# Minibinder vs. the copper chaperone PCu(A)C: a change-by-change walkthrough

The target is the copper chaperone PCu(A)C from Advenella.

Target sequence: MKKSIIAVSLGLSAVLMSGAYAQHGHNQGHAINFEVTAEKGTNNVSIDKCWIRLMPSVTPSGGFFEIKNNDSTQIAVIKAIETDAFEETMLHRSYMKDGQSGMEMVPEVIVKAGETLHFAPGGFHVMLEKPVSGLKAGDKIQARFVLGTEDKVPVTCELKPVNARSFDH

Starting minibinder, the first baseline: MSTVRSEKRGDDYYIYYGDSELRFSKEAIEFFREIKDPDALQQILEPFKDNEDLRKMLFFLFNVIL

Structure prediction before any mutation:
Amino acid sequence: MKKSIIAVSLGLSAVLMSGAYAQHGHNQGHAINFEVTAEKGTNNVSIDKCWIRLMPSVTPSGGFFEIKNNDSTQIAVIKAIETDAFEETMLHRSYMKDGQSGMEMVPEVIVKAGETLHFAPGGFHVMLEKPVSGLKAGDKIQARFVLGTEDKVPVTCELKPVNARSFDH
Amino acid sequence: MSTVRSEKRGDDYYIYYGDSELRFSKEAIEFFREIKDPDALQQILEPFKDNEDLRKMLFFLFNVIL
Repeated sequence: MKKSIIAVSLGLSAVLMSGAYAQHGHNQGHAINFEVTAEKGTNNVSIDKCWIRLMPSVTPSGGFFEIKNNDSTQIAVIKAIETDAFEETMLHRSYMKDGQSGMEMVPEVIVKAGETLHFAPGGFHVMLEKPVSGLKAGDKIQARFVLGTEDKVPVTCELKPVNARSFDH
Repeated sequence: MSTVRSEKRGDDYYIYYGDSELRFSKEAIEFFREIKDPDALQQILEPFKDNEDLRKMLFFLFNVIL
């Protein structure tokens, strides 16, 4: 059997390109949410299918979920996700433009009235860093979704193996 | 602030962040897609652990590309 480590070493290379894009206007085009909304939004939300791809500590873990805005007129605003299982979390979004994919940190996520937003690989996601010791795939952890109203919605999230691609595995 | 971005050139994937660039062959992508052993993955990624740019680029690989 060919060693998987050898295949990775053969295909992985790092090239440091000093200053190649130190100054670029595409941050403006991809940082659409760097200005936060003044609206607090609704607290009438349902959050389901929360899972975290638990990565070894050398790389951040990814978090995903579905959120439905049950209000017929107001937006819902997610400002942050908190948990005792990871010291740091960040909201991100992904995009595809002109054959290139990318991701960027966003200060908040907005869900339109009556809509369901999926945090999934290739879309919106949570970056989670600095896991506490002892976390294992299959564990359940408690998260708190901080809304624009400042309400914290408690959600149980499932830790998934490194090869997970969805909540259902 | 810089963003993480990628493009495919032929069968290779290139990931960019700040001044850093990583190249992954098609074979490397398939390997990372199929790996199940977290201890093996830890060992493979260990050389990158202390570089914050590479950590963000690896996160992008696992959560956006894969």

Every structure here is a computed model, and whether a change helps, hurts or does nothing to binding was also judged by computation, not measured at the bench.

## Helices 1 and 2, near the target's P56 and V162

Round 1 is F31S/L41Y. In the baseline, the binder's F31 (helix 1) has no lasting contact with the target, while L41 (helix 2) rests against the target's P56 and V162. Think of F31S/L41Y as a predicted downgrade to binding, so the baseline stays. S31 now sits against V8, and Y41 keeps P56 and V162 and adds M55. But the pose moves: R33 loses its backbone H-bond to R165, and V64 comes away from M103. Those losses probably outweigh the local gains, though the pair can't be split.

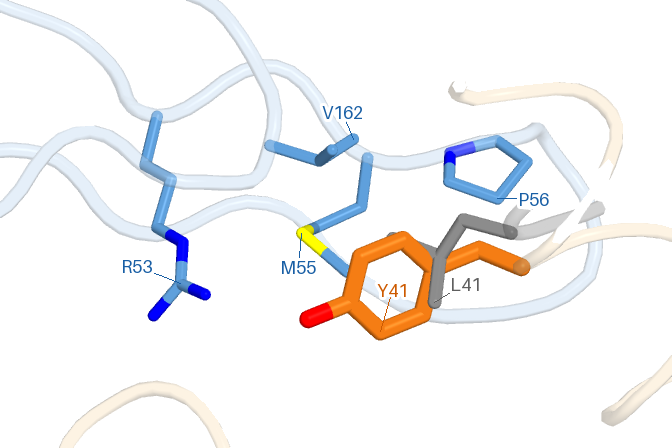
L41Y in close-up, with the old side chain in gray, the new one in orange and the target's R53, M55, P56 and V162 in blue. In every panel, a dashed line is a polar contact in that particular model; the description keeps to bonds found in a majority of the models.

## The Q100 edge and the binder's outer positions

Round 2 is E7K/Q43E. E7, on strand 1, hydrogen-bonds to the target's Q100; Q43, on helix 2, touches nothing steadily. When E7K/Q43E is introduced, the modelled complex with the target is no different, and the baseline stays. K7 gives up the H-bond and only grazes G99 and Q100, while E43 is as idle as Q43 was. Lysine is still a polar partner for a polar glutamine, which may be why the swap is tolerated.

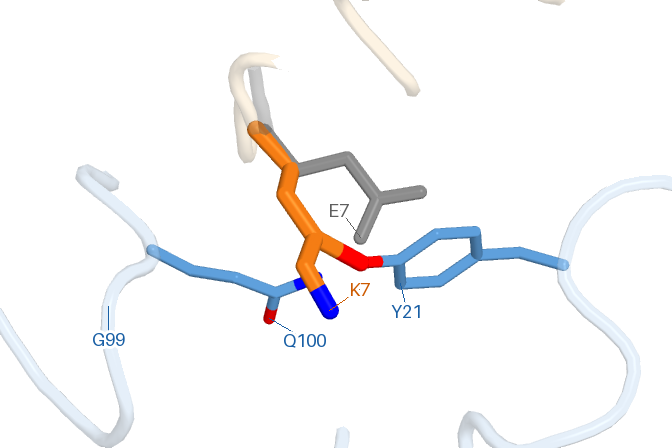
Close-up of E7K with the target's Y21, G99 and Q100.

Round 3 is R23Y/A28L, on strand 3 and helix 1. Neither original residue has a steady target contact. Against the target, the R23Y/A28L variant is predicted to perform on par with the baseline, which is kept. Y23 still makes no steady contact, and L28 just brushes L10 and G11. The pose shifts a little, and K8 gains a backbone-to-backbone H-bond with G99. With so little contact at either position, there is probably little to win or lose.

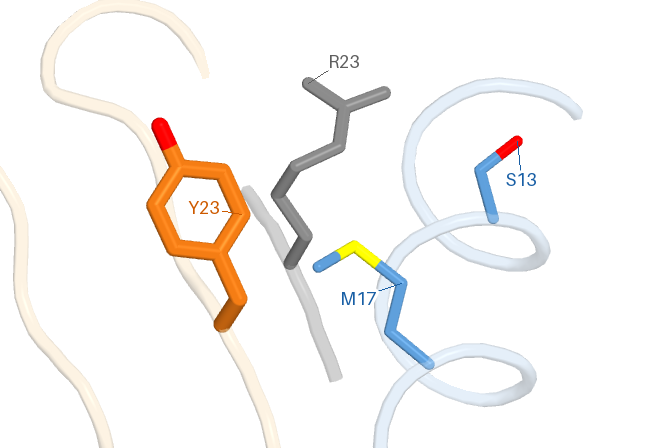
Close-up of R23Y with the target's S13 and M17.

Round 4 is S20T/P38S. S20 (strand 3) is clear of the target, and P38 (start of helix 2) lightly touches P56 and V162. Put simply, S20T/P38S should make this binder stick to the target just as before, so the baseline is unchanged. T20 also stays clear, and S38 has the same light touch on the same two residues. Both changes are modest in size, which fits the flat result.

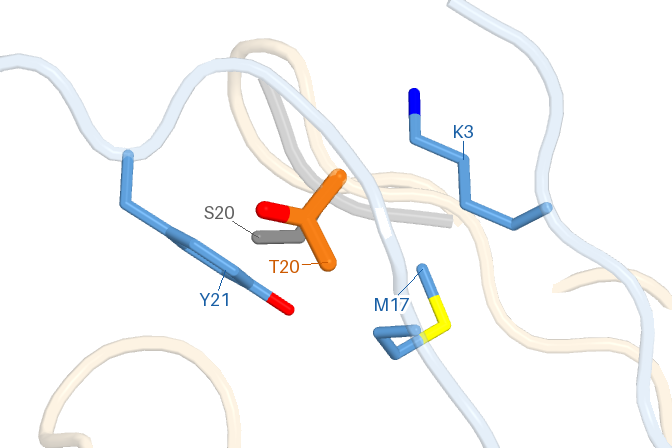
Close-up of S20T, the old binder laid onto the new pose, with the target's K3, M17 and Y21.

## Strand 1 and helix 3, against the target's 101–103 strand

Round 5 is I15V/F60Y. I15 (strand 2) doesn't contact the target. F60 (helix 3) lies against S101, G102 and M103. Predicted affinity of the binder for the target following I15V/F60Y, with the baseline as reference, increases, and both changes are carried forward. V15 makes no contact either. Y60 stays on G102 and M103 but no longer rests on S101, so the contacts alone don't explain the gain. Tyrosine does keep the aromatic ring while adding a hydroxyl, which may suit a strand with both greasy and polar groups.

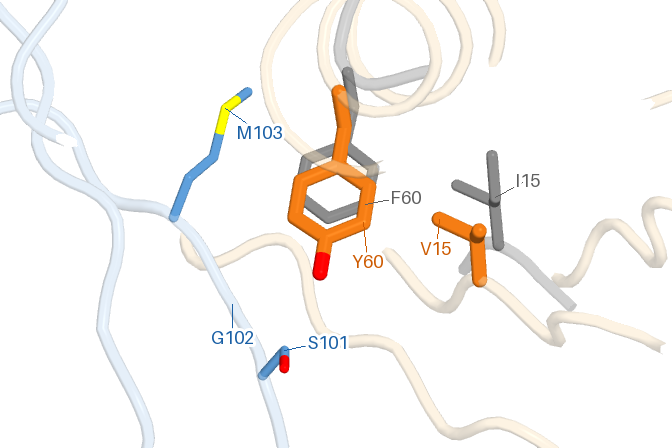
Close-up of F60Y and I15V with the target's S101, G102 and M103.

Round 6 is T3A/S6N. T3, in the loop before strand 1, sits against the target's Y95, and S6 pairs backbone to backbone with S101. Model output for T3A/S6N: impaired predicted binding to the target. The baseline stays. A3 loses Y95 and only skims I32, M103 and E104. N6 keeps the backbone pairing and even adds another H-bond to S101, yet that doesn't rescue the design. Asparagine is bulkier than serine, and that may be awkward so close to the strand, but T3A could equally be to blame.

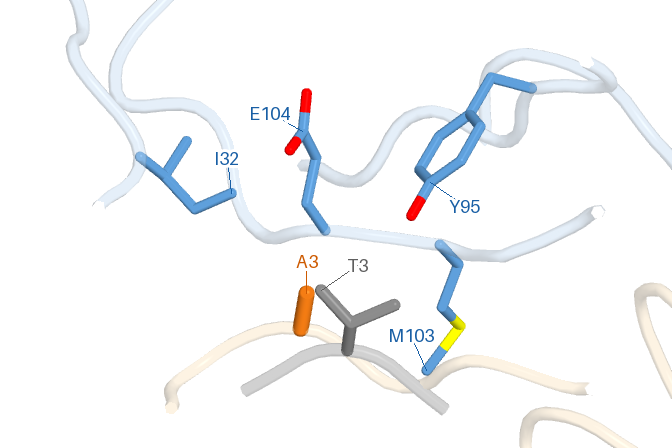
Close-up of T3A with the target's I32, Y95, M103 and E104.

## The target's N-terminal segment and the V58 loop

Round 7 is R23E/A28D. In the current baseline, R23 hydrogen-bonds with the target's S13, both backbone to backbone and through a further bond; A28 has no steady contact. Think of R23E/A28D as a neutral change for predicted binding, with the baseline kept. E23 loses S13 altogether, and D28 only brushes S4 as the pose shifts. The contacts don't show why losing S13 costs nothing.

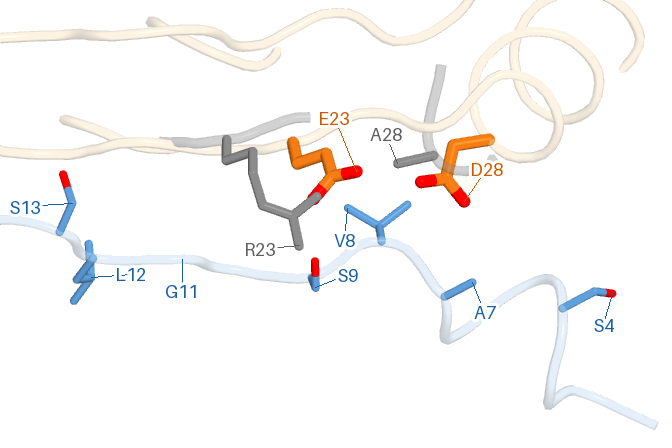
Close-up of R23E and A28D with the target's S4, A7, V8, S9, G11, L12 and S13.

Round 8 is L45Y/L54F. L45 (helix 2) sits on V58 and T59, and L54 (helix 3) has no steady target contact. When L45Y/L54F is introduced, the complex with the target is predicted to be weaker, so the baseline stays. Y45 still covers V58 and T59, and F54 picks up L16. What disappears is the H-bond from R55 to the backbone of S57, a plausible reason for the drop.

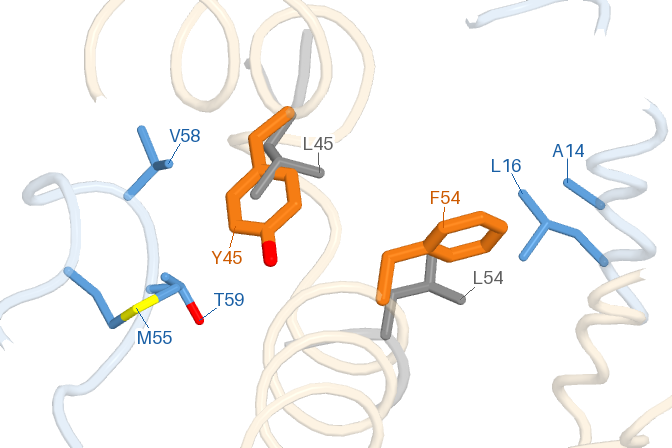
Close-up of L45Y and L54F with the target's A14, L16, M55, V58 and T59.

## Strand 1 again, at S101 and M103

Round 9 is S6F/D19E. S6 has its backbone pairing with S101, and D19, in a loop, grazes M17, S18, G19 and Y21. Against the target, the S6F/D19E variant is predicted to perform far worse than the baseline, which is retained. F6 keeps the backbone pairing, E19 touches nothing steadily, and Y60 gains an H-bond to S101. Meanwhile N63 loses its H-bonds with R53 and G122, and V64 loses M103. A big aromatic ring in place of a small serine may well be what disturbs the fit, though D19E came along too.

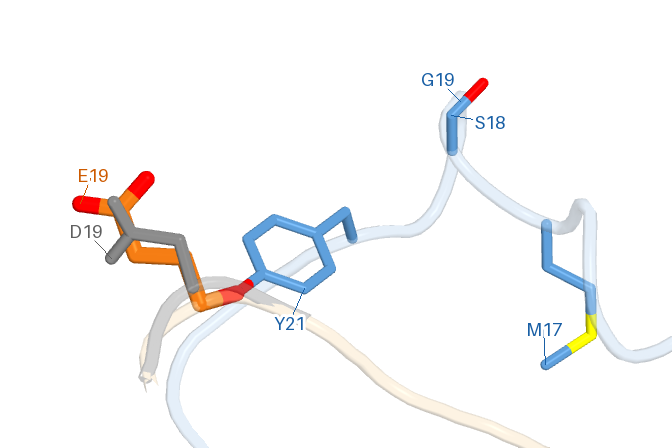
Close-up of D19E with the target's M17, S18, G19 and Y21.

Round 10 is V4F/F48M. V4 pairs backbone to backbone with M103 and also rests its side chain there; F48, in a loop, sits against L12. Put simply, V4F/F48M is expected to make this binder stick to the target less tightly, and the baseline holds. F4 keeps both contacts with M103, but M48 loses L12. The pose shifts, L45 comes off T59, and R55 loses the S57 backbone again. The extra bulk at position 4 may contribute, but the two changes aren't separated.

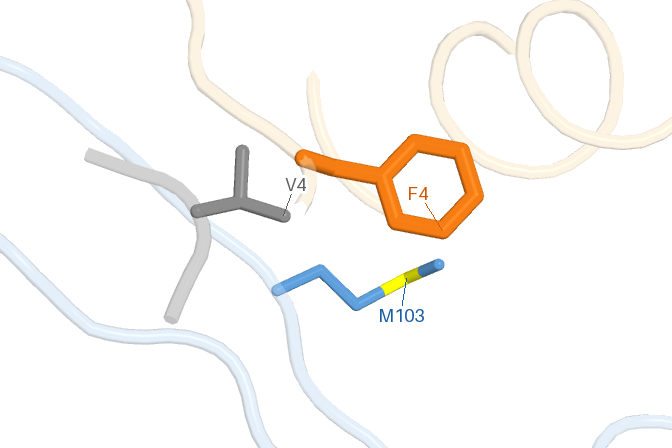
Close-up of V4F with the target's M103.

## The chain start and strand 3

Round 11 is M1E/L22I. M1 skims the target's Q28 and A31, and L22 (strand 3) rests on A14. Computed affinity of the binder for the target following M1E/L22I, with the baseline as reference, increases, so both changes join the baseline. E1 has no steady contact at this stage, and I22 trades A14 for L12. Isoleucine is as greasy as leucine, so that swap looks even, and the contacts don't account for the improvement.

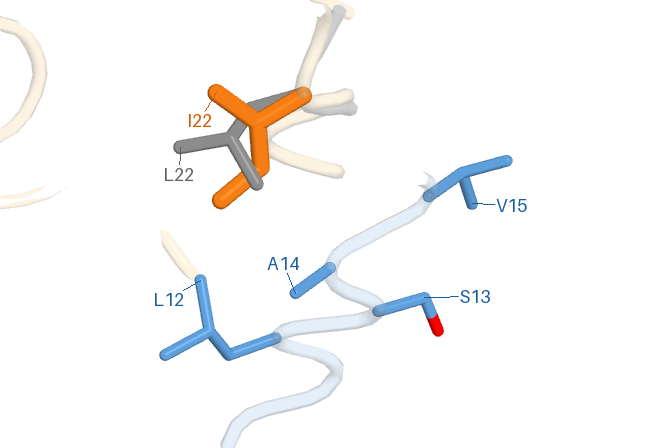
Close-up of L22I with the target's L12, S13, A14 and V15.

Round 12 is Y16W/E21D. Y16 (strand 2) makes no steady contact, and E21 (strand 3) just reaches V15. Model output for Y16W/E21D: unaltered predicted binding to the target. The baseline stays. W16 remains out of contact, while D21 lightly touches V15, L16, M17 and A22. The negative charge at 21 is kept and the contacts are faint, in line with a flat result.

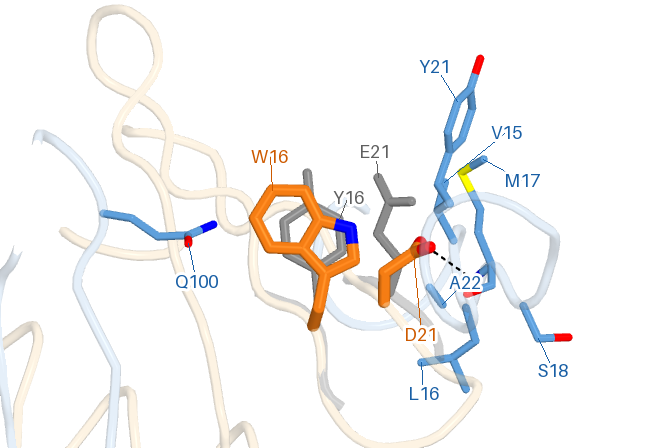
Close-up of E21D and Y16W with the target's V15, L16, M17, S18, Y21, A22 and Q100.

Round 13 is D19Q/E21M. D19 brushes Q23, and E21 brushes V15. Think of D19Q/E21M as neutral for predicted binding, so the baseline is unchanged. Q19 now pairs backbone to backbone with M17; M21 does the same with V15 and lies against V15 and M17. That is visibly more contact for no predicted gain, and the contacts don't say why.

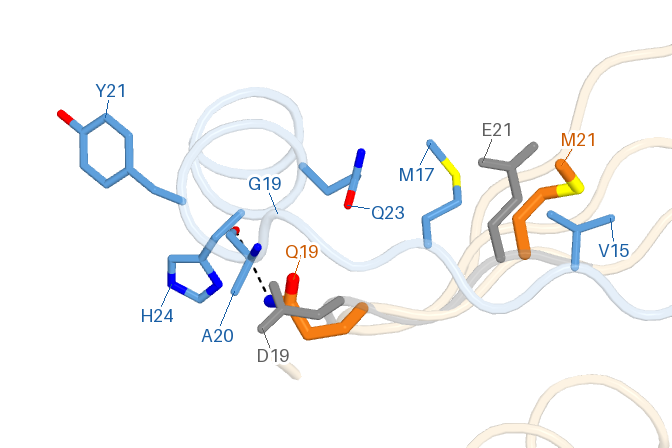
Close-up of D19Q and E21M with the target's V15, M17, G19, A20, Y21, Q23 and H24.

Round 14 is T3P/F62Y. T3 now rests on the target's A31. F62 (helix 3) gives a backbone H-bond to R53 and sits against M55. When T3P/F62Y is introduced, the modelled complex with the target is tighter, and both changes are carried forward. P3 only grazes Q28, A31, M103 and E104, while Y62 keeps both of its contacts. Elsewhere, E1 gains an H-bond to H92, and Q42 gains H-bonds to S57 and the V58 backbone; in exchange, I22 leaves L12, Q42 no longer lies against V58, and L45 leaves T59. The new polar contacts are the likeliest reason, whichever change brings them.

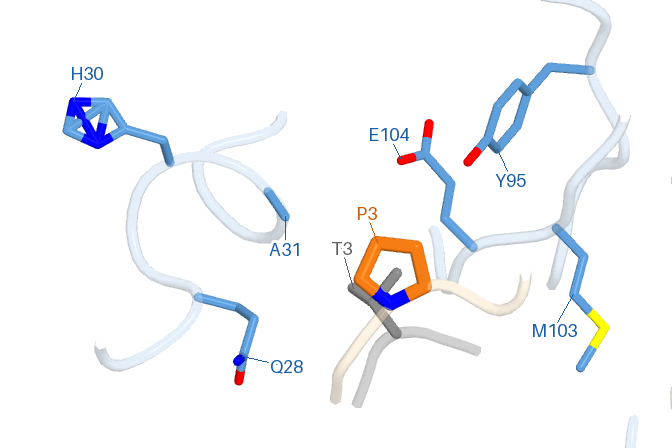
Close-up of T3P with the target's Q28, H30, A31, Y95, M103 and E104.

## Strand 3, loop position 48 and the Q100 edge

Round 15 is R23L/F48P. R23 just touches V15, and F48 has no steady contact in this baseline. Against the target, the R23L/F48P variant is predicted to perform far worse than the baseline, which stays. Neither new residue contacts the target steadily. The pose shifts: I35 and K36 gain backbone pairings with N163 and V162, and P38 reaches M55, but Q42 loses its H-bonds to S57 and V58. That loss is a likely part of the damage.

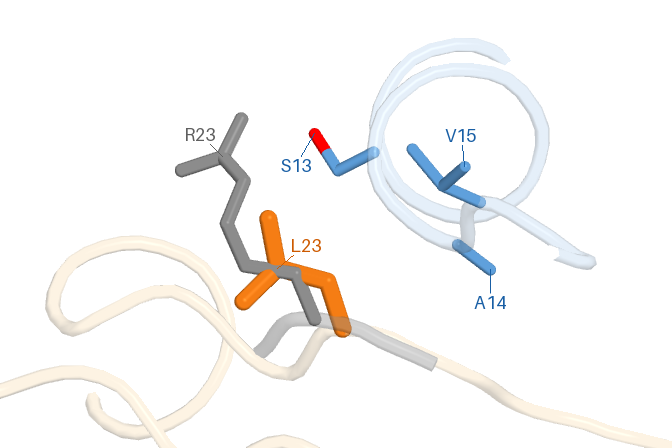
Close-up of R23L with the target's S13, A14 and V15.

Round 16 is E7L/F48Y. E7 has its H-bond to Q100, and F48 is still out of contact. Put simply, E7L/F48Y is predicted to make this binder stick to the target less tightly, and the baseline stays. L7 merely skims Q100, and Y48 touches nothing steadily. Q42 keeps only its bond to the S57 backbone, and R55 swaps its T59 bond for one to the V58 backbone. A greasy leucine can't offer glutamine a polar partner, which may matter here, though F48Y is not ruled out.

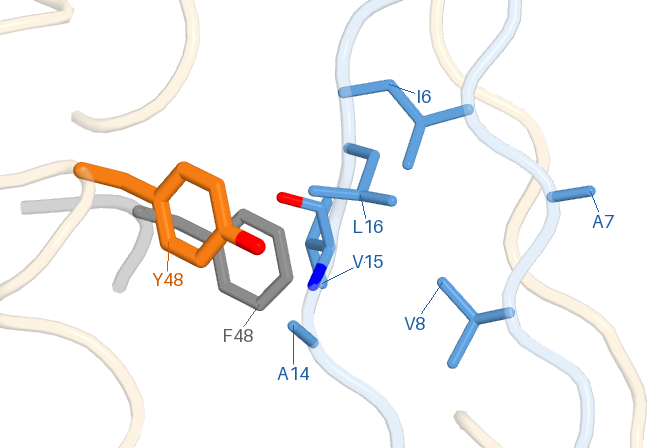
Close-up of F48Y with the target's I6, A7, V8, A14, V15 and L16.

The overall best is therefore the baseline from round 14, carrying M1E, T3P, I15V, L22I, F60Y and F62Y. It is predicted to bind far better than the starting design.

Final design: ESPVRSEKRGDDYYVYYGDSEIRFSKEAIEFFREIKDPDALQQILEPFKDNEDLRKMLFYLYNVIL

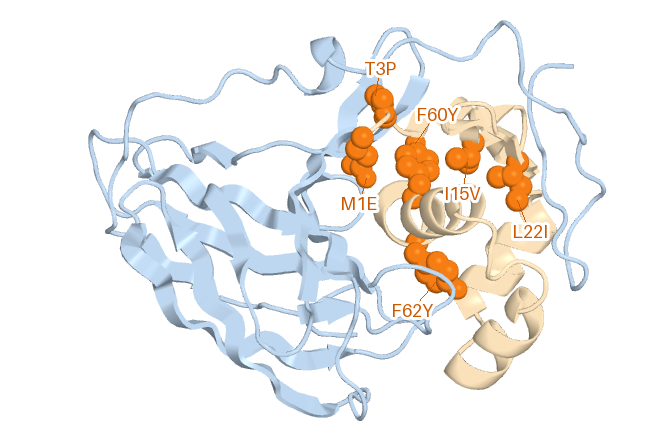
The whole final complex, with the target in pale blue, the binder in pale orange and the side chains that differ from the start as orange spheres.

## What this target wants from a binder

The predictions favor a strand 1 that pairs with the target's 101–103 strand while keeping its side chains compact. V4 covers M103 and S6 pairs with S101; the larger residues tried there (F at 4, N and F at 6) all came in weaker designs, each alongside another change. At 7, a polar residue looks safer beside Q100: lysine was level, while leucine came in a weaker pair.

Helix 3 carries much of the rest. Tyrosine at 60 and 62 arrived in improved pairs, facing G102/M103 and M55. F59 provides greasy cover over P60 and M127, R55 pairs its positive charge with E129, and N63 bonds with R53 and G122; none of these three was varied, so their importance is inferred from contacts.

On helix 2, the predictions favor leucine at 41 and 45, against P56, V162 and V58, over the tyrosines tried, and a glutamine at 42 that can hydrogen-bond around S57 and V58. Positions 19, 21 and 28 look tolerant, and extra contact there bought nothing. Avoid bulk on strand 1, and be wary of replacing F48: all three substitutes came in weaker designs, though never alone.